# Nanobody mutations at the interface with a Nitrosomonas HTH protein

The target, an HTH cro/C1-type domain-containing protein from Nitrosomonas: MLTEYGRLIRESRLEIGETLMSMATHMKENLSYLSGIETGRIAADDLVITKTHKFFLLRGLNLDIDLMLRLAKKKNDTFKDSLLFKR

The starting nanobody, numbered sequentially along its chain: QVQLQESGGGLVQAGGSLRLSCAASGSTSRISAMGWYRQAPGKQRELVAVIYSGSIEYADSVKGRFTISRDNAKNTVYLQMDSLRPEDTAVYYCNAGIKGSPSAQYWGQGTQVTVSS

Backbone model:
């Protein structure tokens, strides 16, 4: 399942018509790193969040950076109850 | 329900200056960021400058020549353009980003800037 941050980034990237590869190329970031962030395997730190925000600004999408920071810091608080509440 | 009105465009000789203004009206309490994009004929719209959360970003092509500022009480953003060049000729669009909304942003109608050599 995508995190809220990962969903925001994926939906924003698709809105401006960018592939993950082209985004990685423009940001000068590793493709697996950005994929990990988008899918929730890797936590985004403030540096990559700032670079990501600038990437979207340069392409005409003025995202709320405070929203991005808030979503990236959000914790999954349901990890202990996953098996107990799935059914 | 944010409306953006640009002003200050016009014709100027190379090396000259212009100051653009963009006044926001409507639901302005929700504005998180304001800035300027530009589009020359046959080109894609590109970032010029944006001011957000105490930060400012400029396109590399305008650094040192353009200055963005914002009057939060008036919900107005300004673009001071100095040392203008013919390649700065474009329609300049005001842009506003919205707090807490992942895809909400608004655009002005555009103002023409023409720099003659």
């Amino acid at each position: 399942m995508l995190t809220e941050y990962g969903r925001l980034i994926r939906e924003s990237r698709l809105e401006i018509g960018e592939t993950l590869m082209s985004m990685a190329t423009h940001m000068k970031e590793n493709l697996s790193y950005l994929s990990g962030i988008e899918t929730g395997r890797i936590a985004a730190d403030d540096l990559v969040i700032t670079k990501t925000h600038k990437f979207f600004l340069l392409r005409g999408l003025n995202l709320d950076i405070d929203l991005m920071l808030r979503l990236a810091k959000k914790k999954n608080d349901t990890f202990k109850d996953s098996l107990l509440f799935k059914r | 329900q944010v409306q953006l009105q640009e002003s200050g465009g016009g014709l100027v000789q190379a090396g000259g200056s212009l100051r653009l203004s963009c006044a926001a009206s409507g639901s302005t309490s929700r504005i998180s960021a304001m800035g300027w994009y530009r589009q020359a004929p046959g080109k894609q719209r590109e970032l010029v400058a944006v001011i957000y959360s105490g930060s400012i970003e400029y396109a590399d092509s305008v650094k040192g020549r353009f200055t963005i500022s914002r009057d939060n009480a008036k919900n107005t953003v300004y673009l001071q353009m100095d040392s203008l060049r013919p390649e700065d000729t474009a329609v300049y669009y005001c842009n506003a980003g919205i707090k807490g909304s992942p895809s909400a942003q608004y655009w002005g109608q555009g103002t023409q800037v023409t720099v003659s050599s």

All structures and binding effects described here were predicted by computation, and none was measured.

## CDR3 and CDR2 near target D64

The first variant carried G100N in CDR3, where the glycine backbone hydrogen-bonded to target D64. It was predicted to bind more tightly and became the parent. N100 kept the backbone bond and added a hydrogen bond to target R70, which probably helped, since glycine has no side chain to offer. Elsewhere, binder S32 settled against target D64, and binder S103 bonded to target E15.

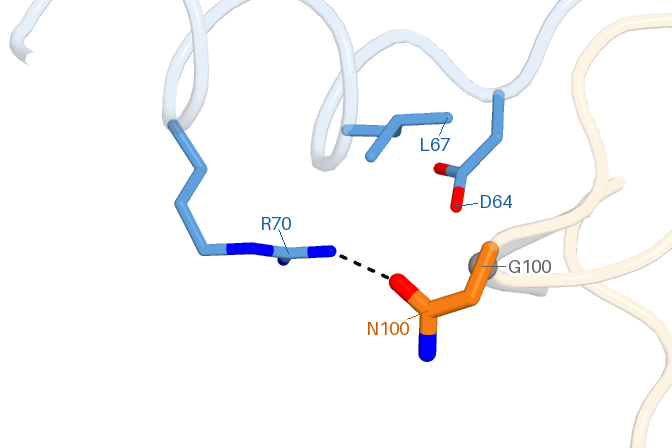
G100N is shown near target D64, L67 and R70, with the old side chain in gray, the new one in orange and target residues in blue. In every panel, a dashed line is a polar contact in that particular model; the discussion ignores those that don't recur across predictions.

Y52D was paired with N100S. In CDR2, Y52 lay against target H53 and I65, while N100 bonded to target D64 and R70. Predicted binding was far weaker. S100 preserved those bonds, but D52 only grazed I65, and binder S53 lost its hydrogen bond to target D66. Replacing an aromatic ring with a small charged group was the likelier cause, though the mutations were not separated.

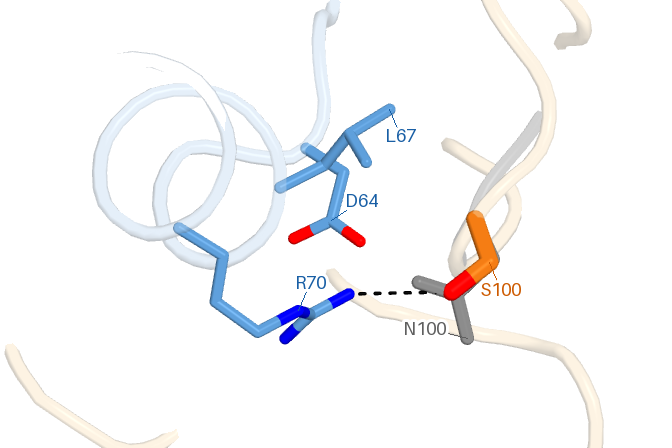
N100S is shown with target D64, L67 and R70.

G97A and I98V altered CDR3 residues that lightly touched target N62 and D64, respectively. Together they were predicted to impair binding. A97 pressed against N62, and V98 stayed at the fringe of D64. These contacts did not explain the decline, although alanine may have restricted a backbone shape that glycine allowed.

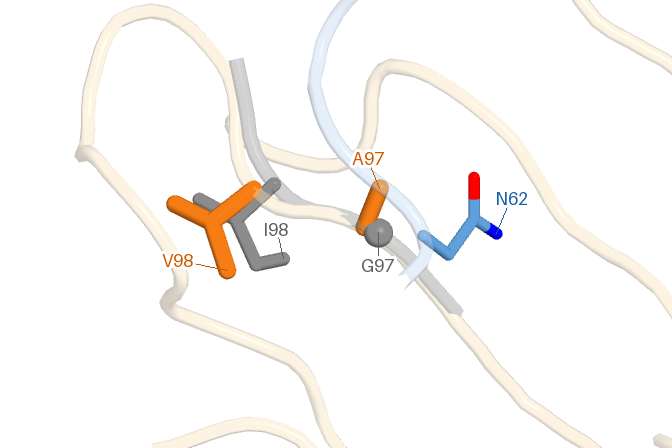
G97A and I98V are shown with target N62.

Y52V, made alone, exchanged the ring resting on target H53 and I65 for a short, branched side chain. This variant was predicted to bind much more weakly. Valine hardly reached either residue, and binder S103 lost its bond to target E15. Binder P102 gained contact with target L67, but that apparently could not replace the tyrosine's packing.

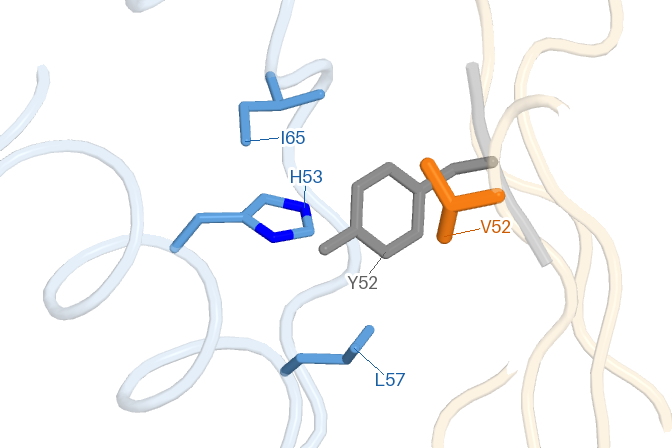
Y52V is shown with target H53, L57 and I65.

## The target's G60–N62 loop

G97N came with Q105T. G97 had skimmed target N62, whereas Q105 hydrogen-bonded to the backbone of target G60 and N62 and leaned on L61. The pair was predicted to impair binding severely, and the nanobody shifted on the target.

N97 took over the bonds to the loop backbone, while the shorter T105 was left almost out of reach. Binder Y52 moved from target I65 to N62, and binder W107 met target G60, but binder S32 and S53 lost their contacts. The new interactions seemingly came at the expense of a better overall fit.

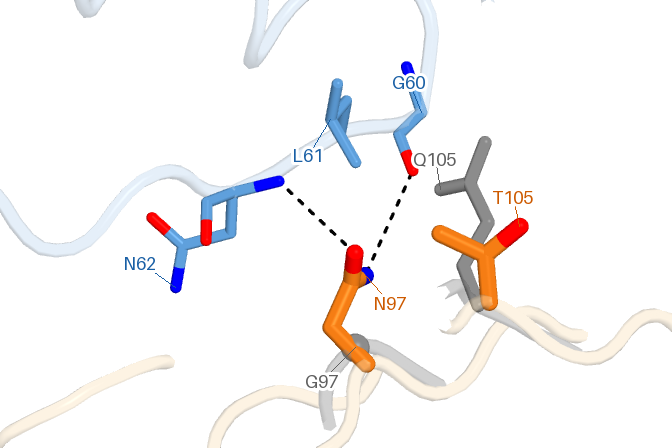
Q105T and G97N are shown with target G60, L61 and N62, with the parent laid onto the new pose.

G97S changed only the glycine beside target N62. The variant was predicted to bind far more weakly, even though serine rested against N62 and hydrogen-bonded to its backbone. Every substitution here had added contact without benefit, suggesting that the position needed glycine's flexibility or small size.

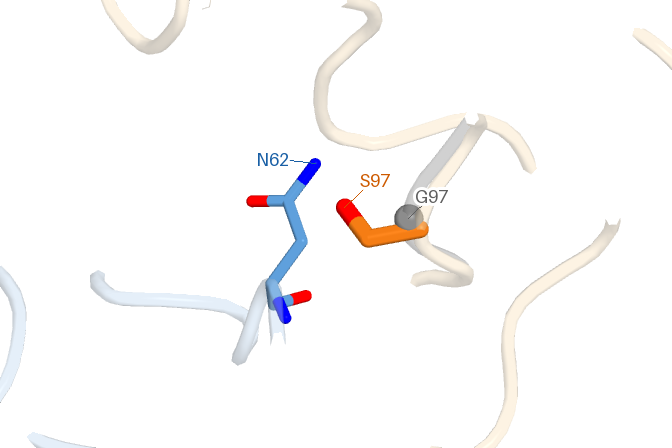
G97S is shown with target N62.

## CDR2 and the target surface from H53 to D66

S53T added a methyl group to the serine that hydrogen-bonded to target D66. Predicted binding was essentially unchanged, and the parent was retained. T53 only brushed D66, and binder S103 again let go of target E15, so neither bond appeared essential.

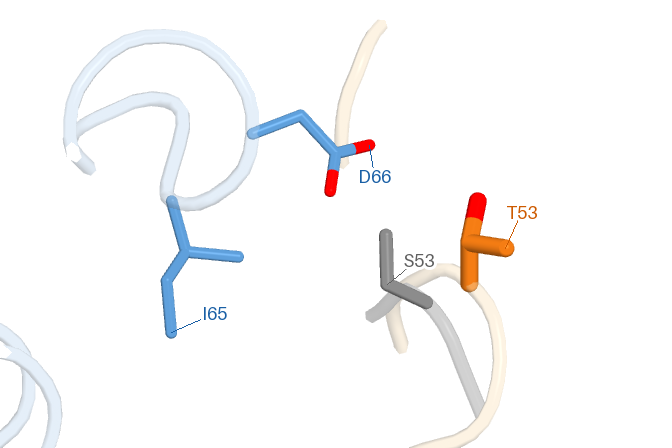
S53T is shown with target I65 and D66.

Y52S and K99D replaced the tyrosine against target H53 and I65 and a CDR3 lysine at the edge of target D64. This variant was predicted to bind about as well as the parent and was not adopted. S52 lay against D64 and hydrogen-bonded to it, while D99 had no lasting contact.

Binder A33, M34 and V50 all engaged target N62. Meanwhile, binder S32 and the N100 backbone released target D64, and binder E57 lost its salt bridge to target K54. The rearranged contacts may have offset the missing ring, although the part played by K99D was unclear.

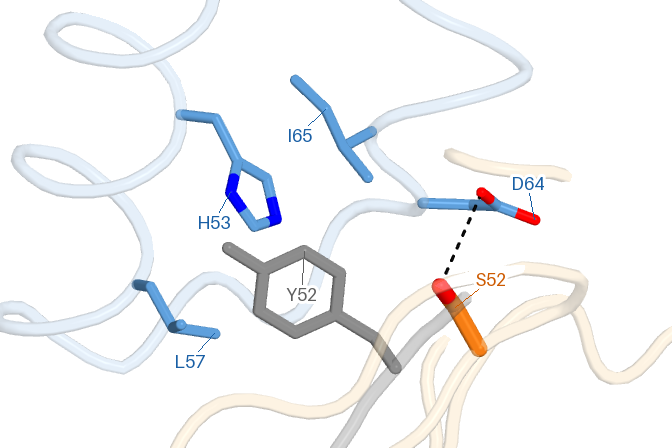
Y52S is shown with target H53, L57, D64 and I65.

V50P altered a CDR2 valine that sat against target L57. It was predicted to impair binding greatly, and the complex could no longer be modelled reliably. Proline lacks a backbone amide hydrogen and restricts backbone angles, so it may have distorted the strand supporting CDR2.

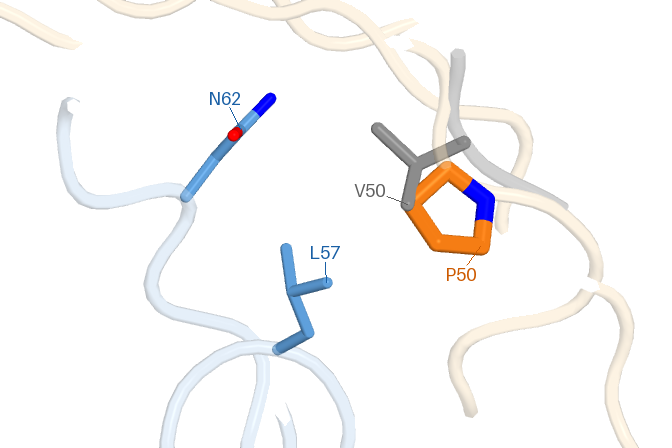
V50P is shown with target L57 and N62, with the variant laid onto the parent's pose.

## CDR3 and its neighbors along the target's helices and loop

P102F was combined with A104L. P102 rested on target L8, and A104 had no persistent target contact. The variant was predicted to bind more tightly and became the new parent. F102 spread across target R7, L8, E11 and L71, while L104 remained out of contact. The ring probably helped by covering the leucines and the aliphatic stems of the charged residues, but an indirect effect of L104 could not be excluded.

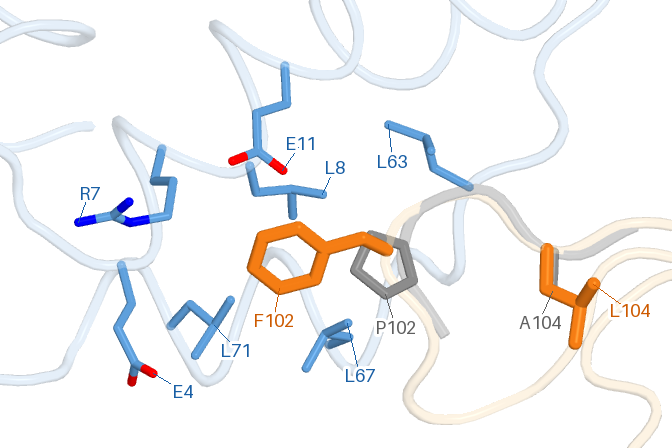
P102F and A104L are shown with target E4, R7, L8, E11, L63, L67 and L71.

Y52D was next tried with A96G, changing the ring against target H53 and I65 and a CDR3 alanine that grazed target N62. Predicted binding fell sharply, and no dependable binding arrangement emerged. This was consistent with the earlier Y52D variant, though glycine might also have loosened the base of CDR3.

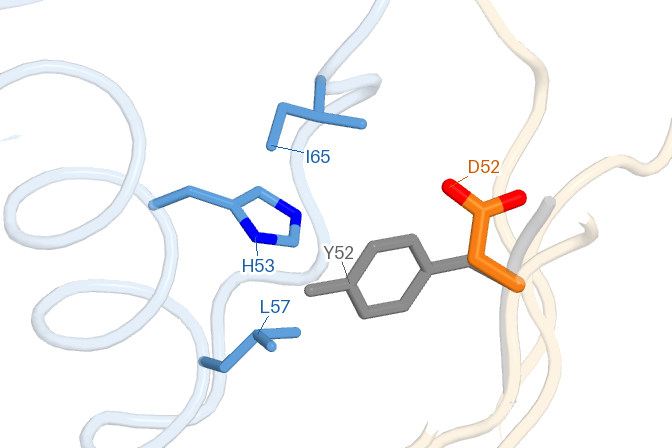
Y52D is shown with target H53, L57 and I65, with the variant laid onto the parent's pose.

N100H put an imidazole in place of the asparagine bonded to target D64 and R70. It was predicted to impair binding. Histidine kept both bonds, so the contacts gave no explanation. Its larger ring may simply have fitted less comfortably beside the arginine.

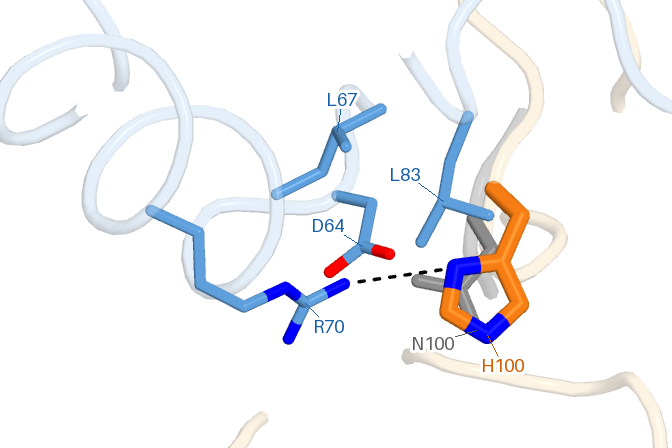
N100H is shown with target D64, L67, R70 and L83.

A96L enlarged the alanine on the margin of target N62, and the variant was predicted to bind more weakly. Leucine made no closer contact. Its bulk perhaps disturbed the base of CDR3 without covering more of the target.

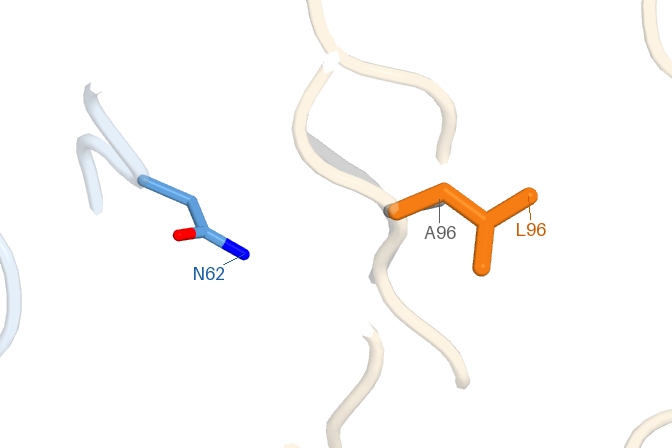
A96L is shown with target N62.

N100G and F102R changed the asparagine bonded to target D64 and R70 and the ring covering target R7, L8, E11 and L71. The combination was predicted to weaken binding. G100 kept only the backbone bond to D64, and R102 merely skimmed target L67. Either loss could have mattered, and a charged side chain was probably a poor match for the leucines.

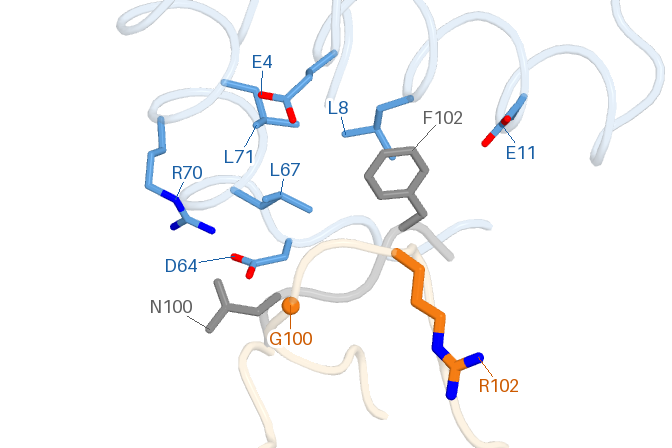
F102R and N100G are shown with target E4, L8, E11, D64, L67, R70 and L71.

A96V accompanied F102L, again changing the alanine near target N62 and the ring across the target's helices. Weaker binding was predicted. V96 still touched N62 only lightly, and L102 retained only target L8. Hydrophobicity without the ring's breadth may have been insufficient, although extra bulk at binder position 96 could also have contributed.

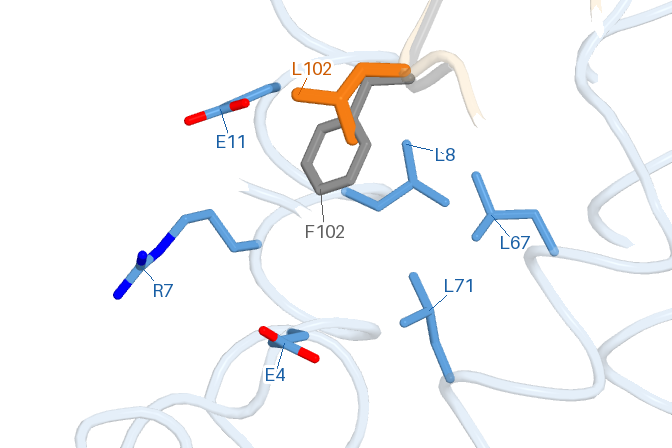
F102L is shown with target E4, R7, L8, E11, L67 and L71.

S101T and S103N flanked the phenylalanine. S101 brushed target L67, while S103 bonded to target E15 and lay against L61. These mutations were predicted to improve binding, and both were carried forward. T101 remained peripheral, and N103 kept the L61 contact but not the E15 bond. The contacts did not account for the gain, which may have reflected a better-shaped loop.

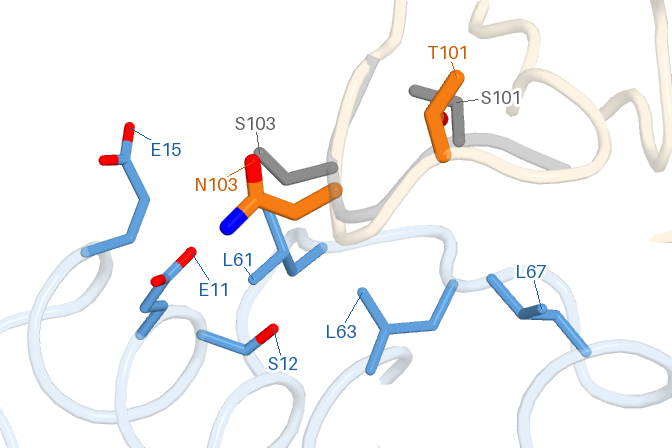
S103N and S101T are shown with target E11, S12, E15, L61, L63 and L67.

I98T was combined with F102P. I98 grazed target D64, and F102 in this parent covered target R7, L8 and E11. The variant was predicted to bind more weakly. T98 stayed marginal, P102 rested on target L8 and L67, and binder N103 gained a hydrogen bond to target S12. Losing the ring was a plausible cause, though I98T was not tested alone.

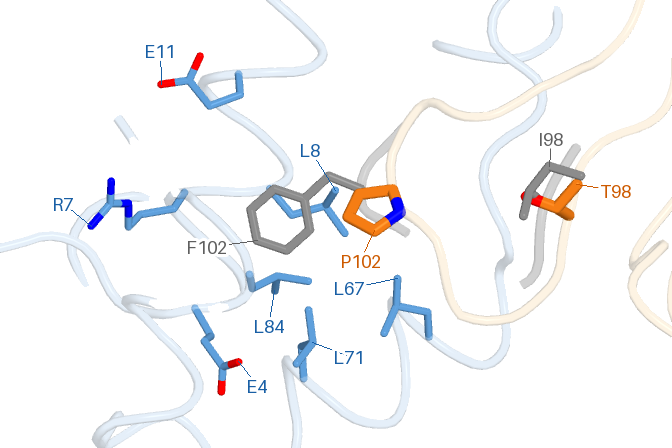
F102P and I98T are shown with target E4, R7, L8, E11, L67, L71 and L84.

## What the predictions favor against this target

The best design carried G100N, S101T, P102F, S103N and A104L, all in CDR3. It was predicted to bind far more tightly than the starting nanobody, with a confidently modelled interface.

Its sequence: QVQLQESGGGLVQAGGSLRLSCAASGSTSRISAMGWYRQAPGKQRELVAVIYSGSIEYADSVKGRFTISRDNAKNTVYLQMDSLRPEDTAVYYCNAGIKNTFNLQYWGQGTQVTVSS

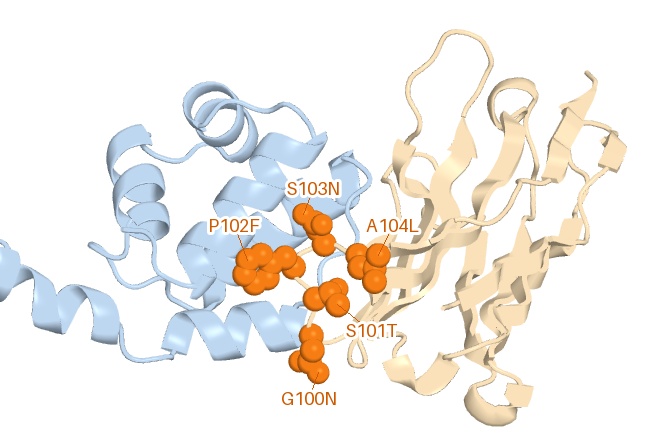
The final complex is shown with the target in pale blue, the binder in pale orange and the side chains that differ from the start as orange spheres.

The predictions favored broad aromatic side chains at two binder positions: Y52 against target H53 and I65, and F102 across target R7, L8 and E11, although F102 was never changed alone. Between these patches, the target favored polar partners. Binder N100 reached target D64 and R70, while binder N95 and Q105 hydrogen-bonded to the G60–N62 loop. T101 and N103 were favored as a pair.

The remaining support came from hydrophobic binder V50 and L47 against target L57 and L58, binder Y37 bonding to the target L57 backbone, and binder E57 pairing with target K54. These were not varied, apart from V50P.

The predictions argued against replacing binder G97 or enlarging A96, and against proline at binder position 50, histidine at 100, and valine or aspartate at 52. Serine at 52 was tolerated only in a variant with rearranged contacts. Overall, they favored preserving loop shape and aromatic packing over simply adding hydrogen bonds.